# Mutating a minibinder against an archaeal histidine phosphatase superfamily protein

Our target is a histidine phosphatase superfamily protein from unclassified Archaea.

Here is the target sequence: MSEYKITRWDINDKIPKEGILLIRHGPREGGSFPTRTTPLSEEGRFATLNFGKQWDRHKPNCIVVSPVPRCSETGKLIKKGANWEISIYESNMLGNPGPFMVDLKLFEKTIKCPNHRDLRYYLRRHIEGYDVPGMLHRDLGSRRLLSDLTYFNDRGGLTLAISHDSIIAAILASDGNNAKPWPEPLCGATIRF

And here is our starting minibinder: MSEEKEKKLQELKQERAEILSELYKLAYEYKKKNPEAYKEVRKEISKVDKMFFKKRREILSKQ

Computed backbone of the complex, before any changes:
């Protein structure tokens, strides 16, 4: 088995030549808890397009996105801004439902319990390595995602992957990295094989 | 890449996803209830991943 090397990445860091660049979608419309349909904000679309325009390194061989519309749109806007002619693929391991969810009904029952604990509390517990009803343990689900991403990078070069802050934070934590703060929009991690 | 090769790769990916989804559900169920079964399911997950990686490589290396 090849060992993964996972490193926190932000928008000011150099874009890697090889491996996976795994980033959060662009800035979204406000609210403490987005739904599946919460879109990128107008400013977020502009920032995401501009991120693509400012991409001045080698292009990725492909983009793979969470099927959640704001992630899909993020991939499209980066591709448009950079003027690339590469494929965009979807993966349910990047979101909806992501690599950790195995019993959504049980998870939803857990977060609806009236106890001052909300979705963010349970996601923090998960990222810290605790068991959460309905979810795979952080480390097992992280291996699930990493294995899936390997399929999108088996020809070498760079793959750009678009996901959600809680998923990327869990990946960072699974490798002993500092997961706090959770990734800002268009920030995340690099993964080397 | 030919349309035939792409179709084979997509079919392989779907098959892998279905098998692994069931194995991950079993791992979740066994983790606390049956540690020995959990350990065996994790081994099976690795074995299945290796098998599908080999099949994918074979498809990519043909014509």
């Amino acid at each position: 088995m090849s060992e993964y090397k996972i490193t926190r990445w932000d928008i000011n860091d150099k874009i890697p030549k090889e491996g996976i660049l795994l980033i959060r979608h662009g800035p979204r419309e406000g609210g403490s808890f987005p739904t599946r349909t919460t879109p990128l904000s107008e400013e977020g679309r502009f920032a995401t397009l501009n991120f693509g325009k400012q991409w001045d390194r080698h292009k990725p061989n492909c983009i793979v996105v969470s099927p959640v519309p704001r992630c899909s749109e993020t991939g499209k806007l980066i591709k448009k801004g950079a003027n690339w002619e590469i494929s965009i693929y979807e993966s349910n391991m990047l979101g909806n439902p992501g690599p950790f969810m195995v019993d959504l009904k049980l998870f939803e029952k857990t977060i609806k319990c009236p106890n001052h604990r909300d979705l963010r509390y349970y996601l923090r517990r998960h990222i810290e390595g605790y068991d959460v009803p309905g979810m795979l343990h952080r480390d097992l689900g992280s291996r699930r995602l990493l294995s899936d991403l390997t399929y999108f990078n088996d020809r070498g070069g760079l793959t750009l992957a678009i996901s959600h802050d809680s998923i990327i934070a869990a990946i960072l934590a699974s490798d002993g990295n500092n997961a706090k703060p959770w990734p800002e929009p268009l920030c995340g991690a690099t993964i080397r094989f | 890449m030919s349309e035939e090769k792409e179709k084979k790769l997509q079919e392989l990916k779907q098959e892998r996803a279905e098998i692994l989804s069931e194995l991950y559900k079993l791992a979740y169920e066994y983790k606390k209830k049956n540690p020995e079964a959990y350990k065996e399911v994790r081994k099976e997950i690795s074995k299945v991943d290796k098998m599908f990686f080999k099949k994918r490589r074979e498809i990519l290396s043909k014509q």

Every structure and binding effect we discuss is a prediction from computed models, and none is measured.

## Mutant 1

Under R16->K + Y28->L + F52->A + F53->V, predicted binding to the target is far worse. Consider what these residues do beforehand. On the binder's first helix, R16 forms a salt bridge with target D148 and hydrogen bonds with S147 and Y151, while binder Y28 rests against target V102, G134 and M135. On the second helix, both phenylalanines sit by target Y151. The mutant cannot be placed reliably, so we cannot apportion blame. The starting sequence remains our working design.

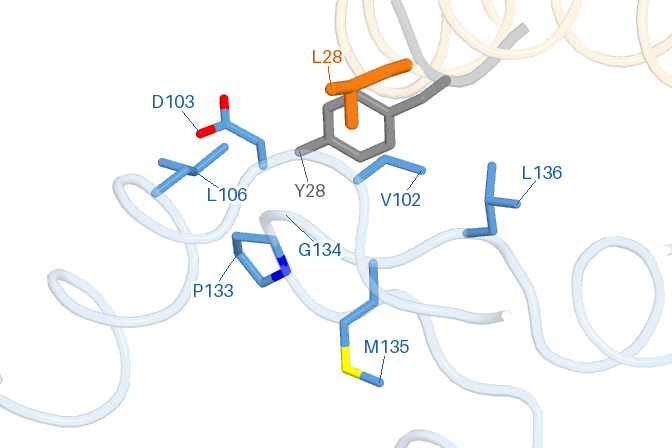
Binder Y28->L near target V102, G134 and M135, with the old side chain gray, the new one orange and target residues blue. In every panel, a dashed line is a polar contact in that particular model; the text goes by what most predictions agree on, which may be fewer bonds.

## Mutant 2

For the Y24->Q + Y38->W + R42->F + D49->T mutant, the computed strength of binding shrinks sharply. Binder Y24 normally lies against target L136, L140 and R144, and binder D49 hydrogen bonds to target S147. Glutamine may cover that largely greasy patch poorly, but with no trustworthy pose, that is a guess.

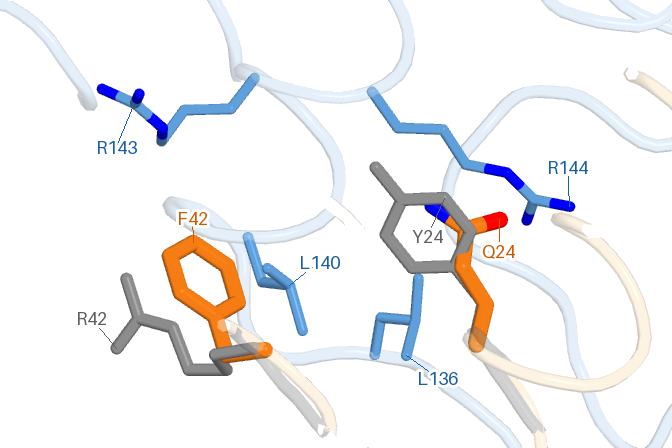
Y24->Q + R42->F, laid onto the earlier pose, near target L136, L140, R143 and R144.

## Mutant 3

With L60->K, the binder is expected to bind the target much as before. The leucine, late in the second helix, only grazes target D154, whereas lysine leans on it and hydrogen bonds to its backbone. Losses elsewhere, including the salt bridge from binder R16 to target D148, may offset that gain. We keep the leucine.

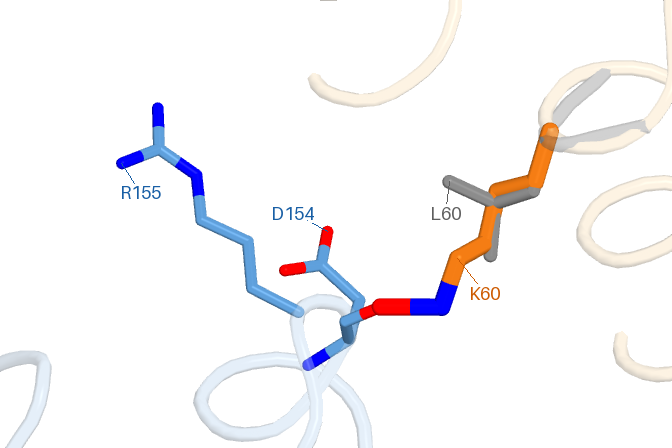
L60->K beside target D154 and R155, with the old binder laid onto the new pose.

## Mutant 4

What happens to predicted binding with K32->M + R42->V + K62->M is that it goes up. Binder R42, on the second helix, holds a positive charge close to target R143. Valine removes that charge and nestles against target L140, a plausible source of the gain. Binder residue 32 still only brushes target D131, and residue 62 makes no lasting contact, though we cannot separate the three effects. This becomes the working design.

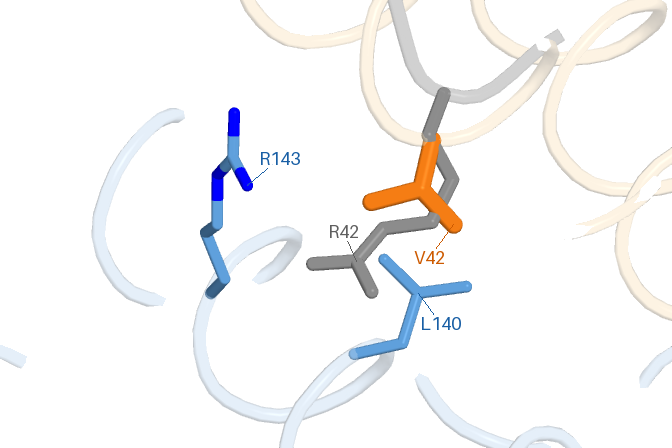
R42->V beside target L140 and R143.

## Mutant 5

K31->R + D49->N + R56->F leaves us with what is predicted to be about as good a binder. Arginine at binder position 31 preserves the salt bridge to target D131. Binder N49 gives up the hydrogen bond to target S147, and binder F56 stays against target Y151 and D154 but cannot pair with the latter's charge. A flat result can hide opposing effects. The working design is unchanged.

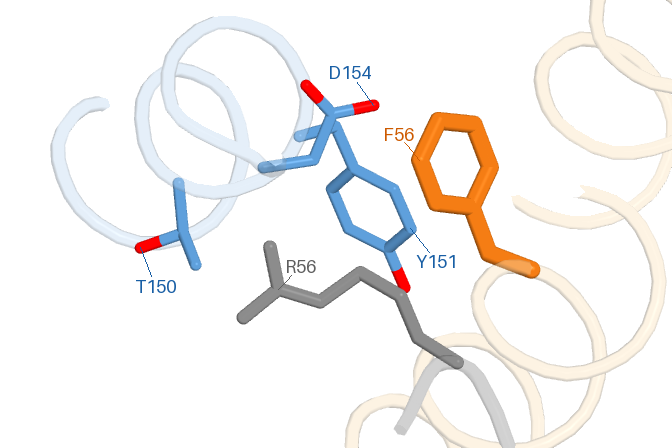
R56->F near target T150, Y151 and D154.

## Mutant 6

Introducing L9->Q + Y28->W + V42->T + F52->I greatly decreases the binder's modelled affinity, and no dependable pose emerges. Binder L9 and F52 are marginal contacts, so suspicion falls on the other two. Tryptophan may be too bulky beside target G134 and M135, and threonine brings a hydroxyl toward hydrophobic target L140. We carry none of this forward.

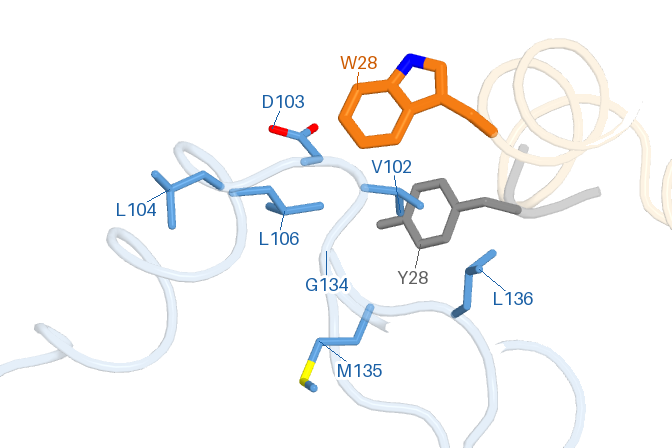
Y28->W near target V102, G134 and M135.

## Mutant 7

Under Y28->M, computed binding is far worse, and here a single mutation is responsible. The binder's tyrosine covers target V102, G134 and M135 and hydrogen bonds to the G134 backbone. Methionine instead meets target L136 and R144, the binder shifts, and its Y24 loses target L136. The tyrosine appears to help hold the first helix in position against these target loops, and it stays.

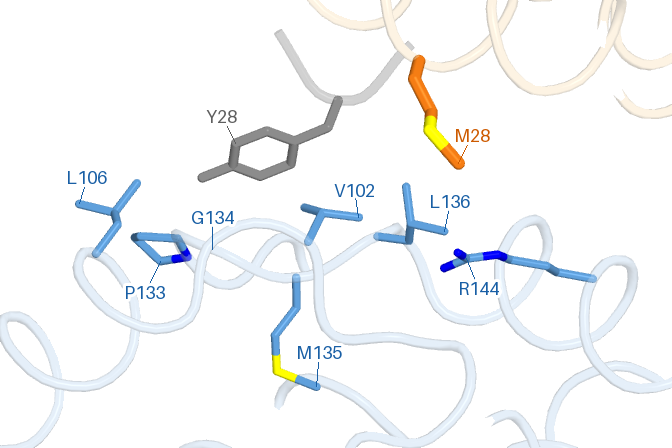
Y28->M among target V102, G134, M135, L136 and R144.

## Mutant 8

For the K13->S + Y24->K + S46->N + F53->A mutant, the predicted strength of binding shrinks drastically. In the working design, binder K13 and F53 both contact target Y151, and binder S46 hydrogen bonds to target R143. Shorter side chains might uncover target Y151, while lysine at binder position 24 could repel target R144. The pose is too uncertain to check either idea.

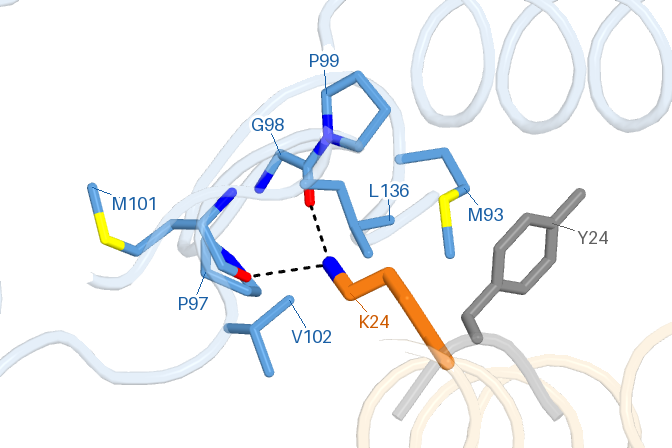
Y24->K with target M93, P97, M101, V102 and L136.

## Mutant 9

With D49->V, the binder is expected to bind the target far less avidly. This one change in the second helix leaves no convincing pose. Valine's side chain cannot reproduce the aspartate's hydrogen bond to target S147, but remember that mutant 5 tolerates losing that bond with asparagine. So the trouble may be lost polarity, or valine's branched shape. The aspartate stays.

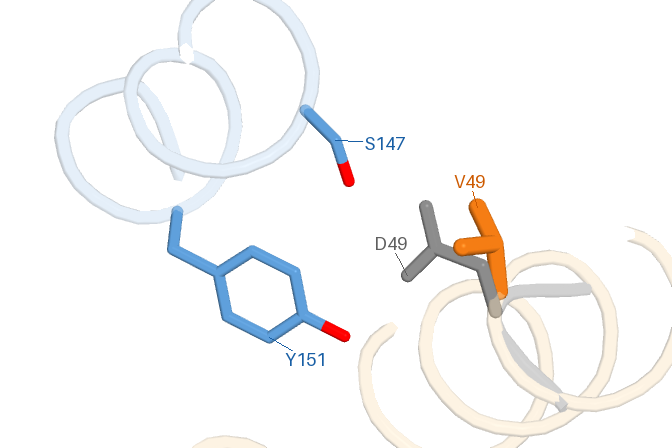
D49->V, laid onto the earlier pose, beside target S147 and Y151.

## Mutant 10

What happens to modelled binding with K13->A + Y24->F + K31->R + F53->H is that it goes down steeply. Yet binder F24, R31 and H53 keep essentially the same partners as their predecessors. Binder A13 scarcely reaches target Y151, and binder V42 loses target L140. These modest differences do not readily explain so large a drop.

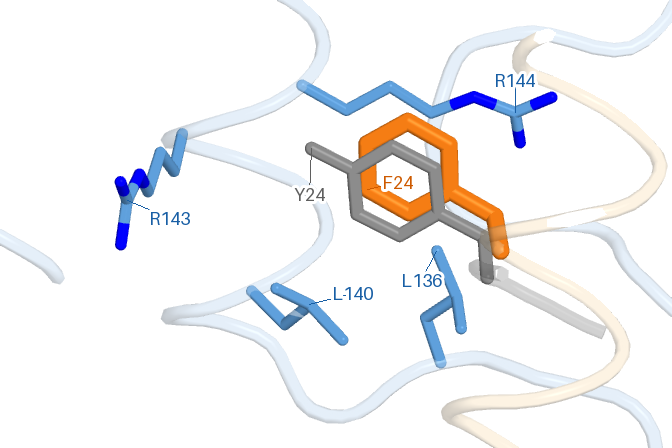
Y24->F near target L136, L140, R143 and R144.

## Mutant 11

R16->L + S21->T + V42->N leaves the design a much weaker binder in the prediction. Binder L16 loses the arginine's hydrogen bond to target S147 and its contact with Y151, and binder F53 and R56 come off that same target tyrosine. Binder T21 has no stable partner, while N42 still meets target L140. Uncovering target Y151 is a plausible cause, though no mutation is isolated.

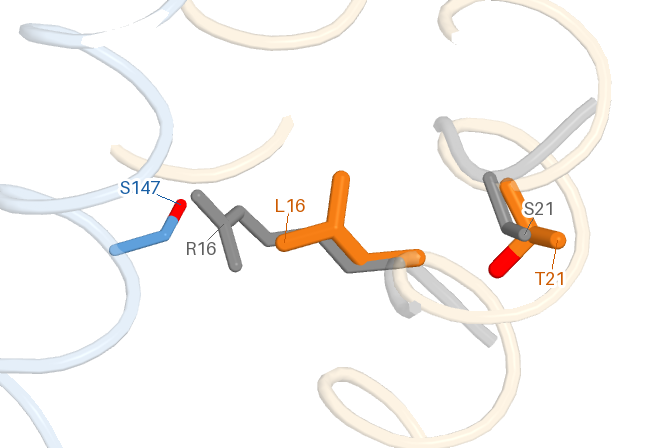
R16->L + S21->T with target S147, the old binder laid onto the new pose.

## Mutant 12

Introducing Y24->E + D49->L + F53->H severely decreases predicted affinity, and the binder finds no well-defined placement. Judging from the old contacts, we have put a charge beside target L136 and L140, and a greasy side chain beside polar target S147. Either mismatch could matter, as could changing the binder ring that covers target T150 and Y151.

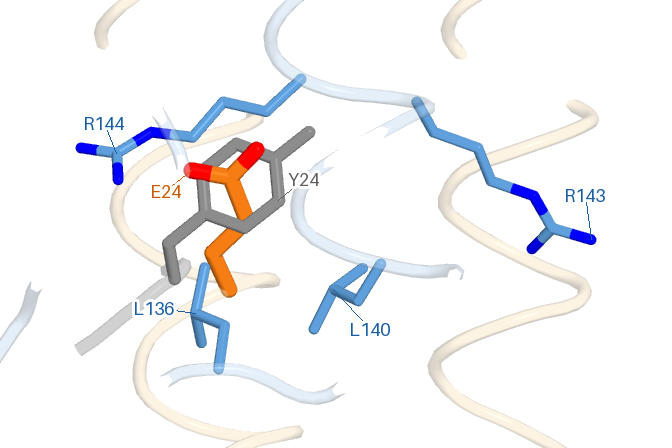
Y24->E near target L136, L140, R143 and R144.

## Mutant 13

Under R56->F, predicted binding is better than for the working design, which is still mutant 4. The binder gives up a salt bridge to target D154, but its new ring lies against target Y151 and D154. Binder R16, D49 and the F53 backbone all gain hydrogen bonds to target Y151, suggesting a better seat for that tyrosine. In mutant 5, the accompanying mutations apparently mask this benefit. We adopt F56.

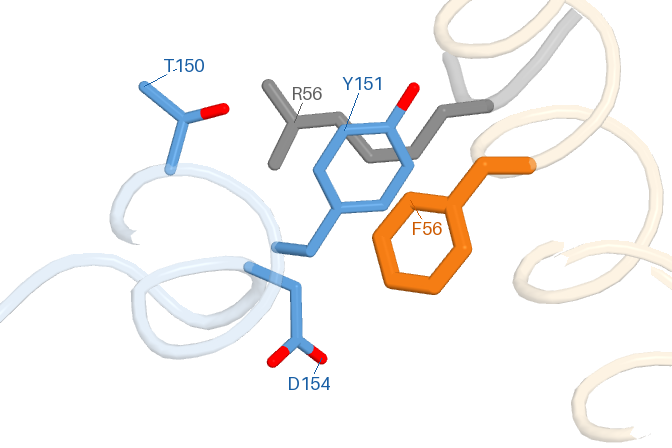
R56->F beside target T150, Y151 and D154.

## Mutant 14

For the M32->K + E44->I + S61->D mutant, the computed strength of binding persists at about the same level. Binder M32 only skims target D131, and none of the replacements engages the target consistently. These positions probably lie too far toward the margins to matter much, and the working design stays as it is.

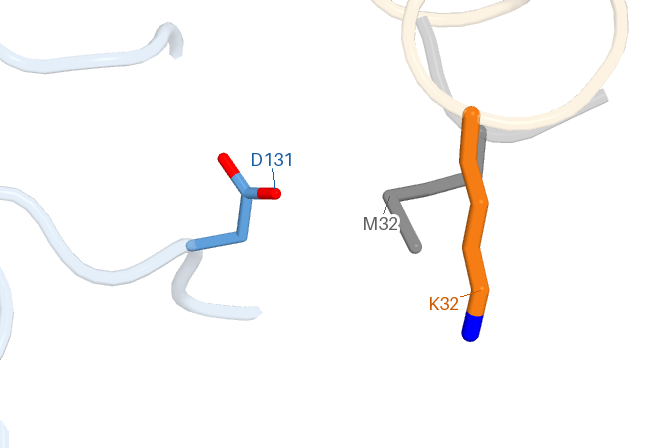
M32->K near target D131.

## Mutant 15

With Y28->F + K31->N + D49->F, the binder is predicted to hold the target far less tightly. We have no reliable pose, but each mutation removes a polar partner: the hydroxyl near target G134, the positive charge facing target D131, and the carboxylate that bonds to target S147 and Y151. Any of these losses might contribute.

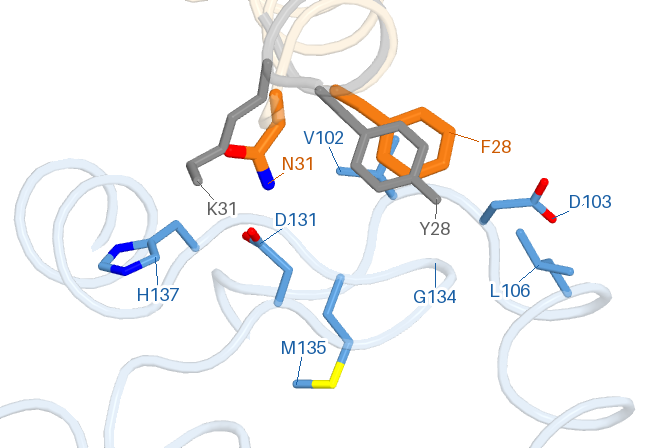
Y28->F + K31->N, laid onto the earlier pose, near target V102, D131, G134, M135 and H137.

## Mutant 16

What happens to expected binding with Y28->L alone is that it goes down. Leucine keeps the contacts with target V102, G134 and M135, which may be why it costs less than methionine does in mutant 7. But the hydrogen bond to the target G134 backbone disappears, as does the one from binder D49 to target Y151. Hydrophobic contact alone seems insufficient, so we keep tyrosine.

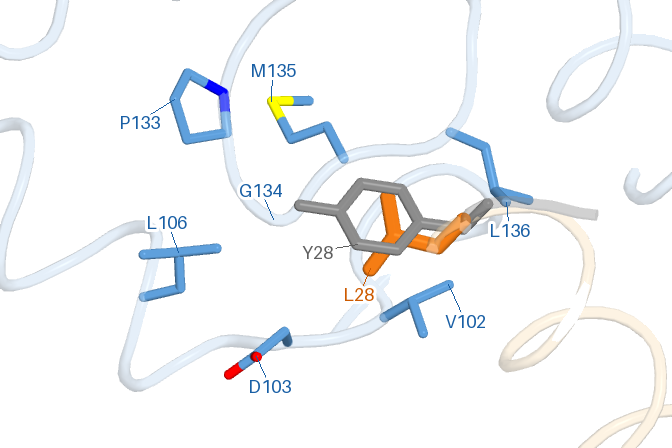
Y28->L beside target V102, G134 and M135.

## Mutant 17

K13->F + K31->R + L60->K + S61->A leaves the design a stronger binder, as modelled. On the first helix, F13 settles against target Y151, where the lysine only brushed target F152. Binder R31 retains target D131 and H137, binder K60 turns a simple contact with target D154 into a salt bridge, and binder A61 has no regular partner. The added ring and charge pair could both help, although L60->K alone is neutral in mutant 3. All four enter the working design.

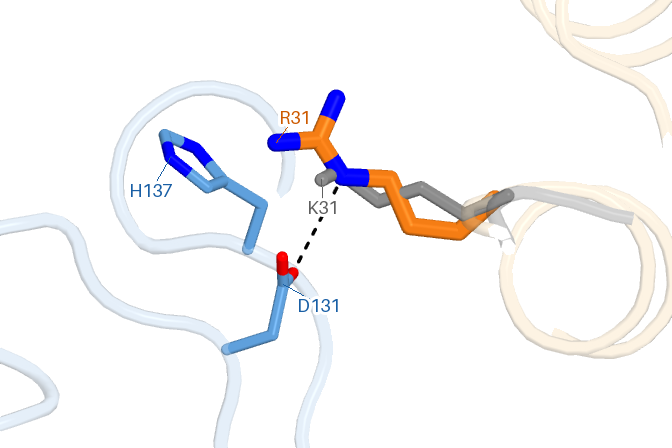
K31->R beside target D131 and H137.

## Mutant 18

Introducing R16->E greatly decreases the binder's predicted affinity. The arginine pairs with target D148 and both touches and hydrogen bonds to target Y151. Glutamate sustains none of this, and binder S46 also loses its hydrogen bond to target R143. A shorter, negative side chain is probably repelled by target D148, so R16 stays.

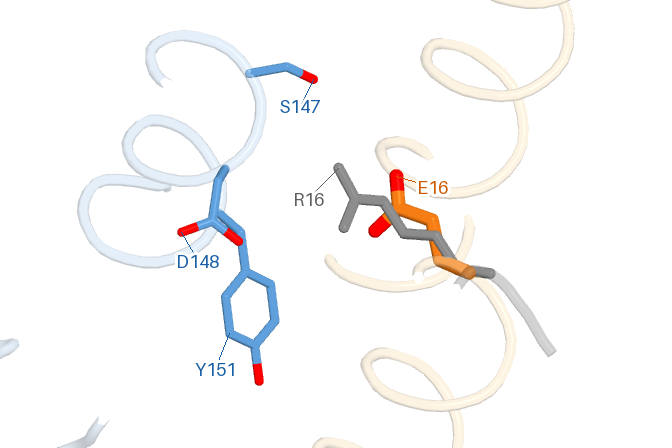
R16->E near target S147, D148 and Y151.

## What this target wants

Our best design is mutant 17, predicted to bind far better than the start. It carries K13->F + K31->R + K32->M + R42->V + R56->F + L60->K + S61->A + K62->M.

Here is its sequence: MSEEKEKKLQELFQERAEILSELYKLAYEYRMKNPEAYKEVVKEISKVDKMFFKKFREIKAMQ

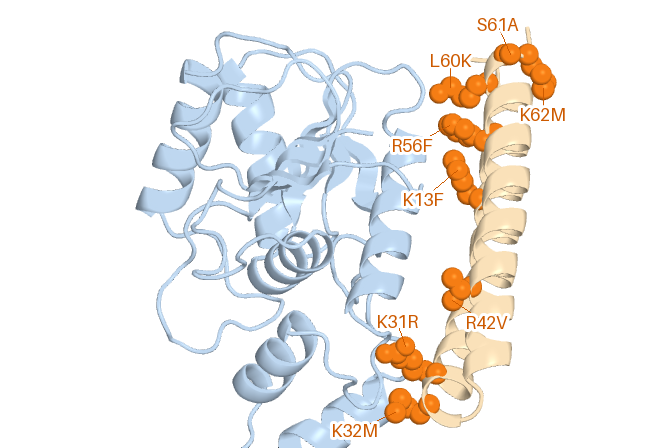
The final complex, with the target pale blue, the binder pale orange and side chains that differ from the start as orange spheres.

The predictions favor surrounding target Y151 with the binder's aromatic F13, F53 and F56, alongside R16 and D49 for hydrogen bonding. Of the gains, only F56 is demonstrated by itself. They also favor tyrosine at binder position 28, which both covers the target loops and bonds to their backbone, and binder Y24 and V42 over the target's L136 and L140 patch, although the evidence for those two comes from combined mutations.

The favored design also matches charges, with binder R16, R31 and K60 facing target D148, D131 and D154 respectively, and it no longer has an arginine at position 42 beside target R143. Above all, the predictions advise against an acid at binder position 16, methionine or leucine at 28, and valine at 49, where other greasy side chains also appear only in much poorer mutants.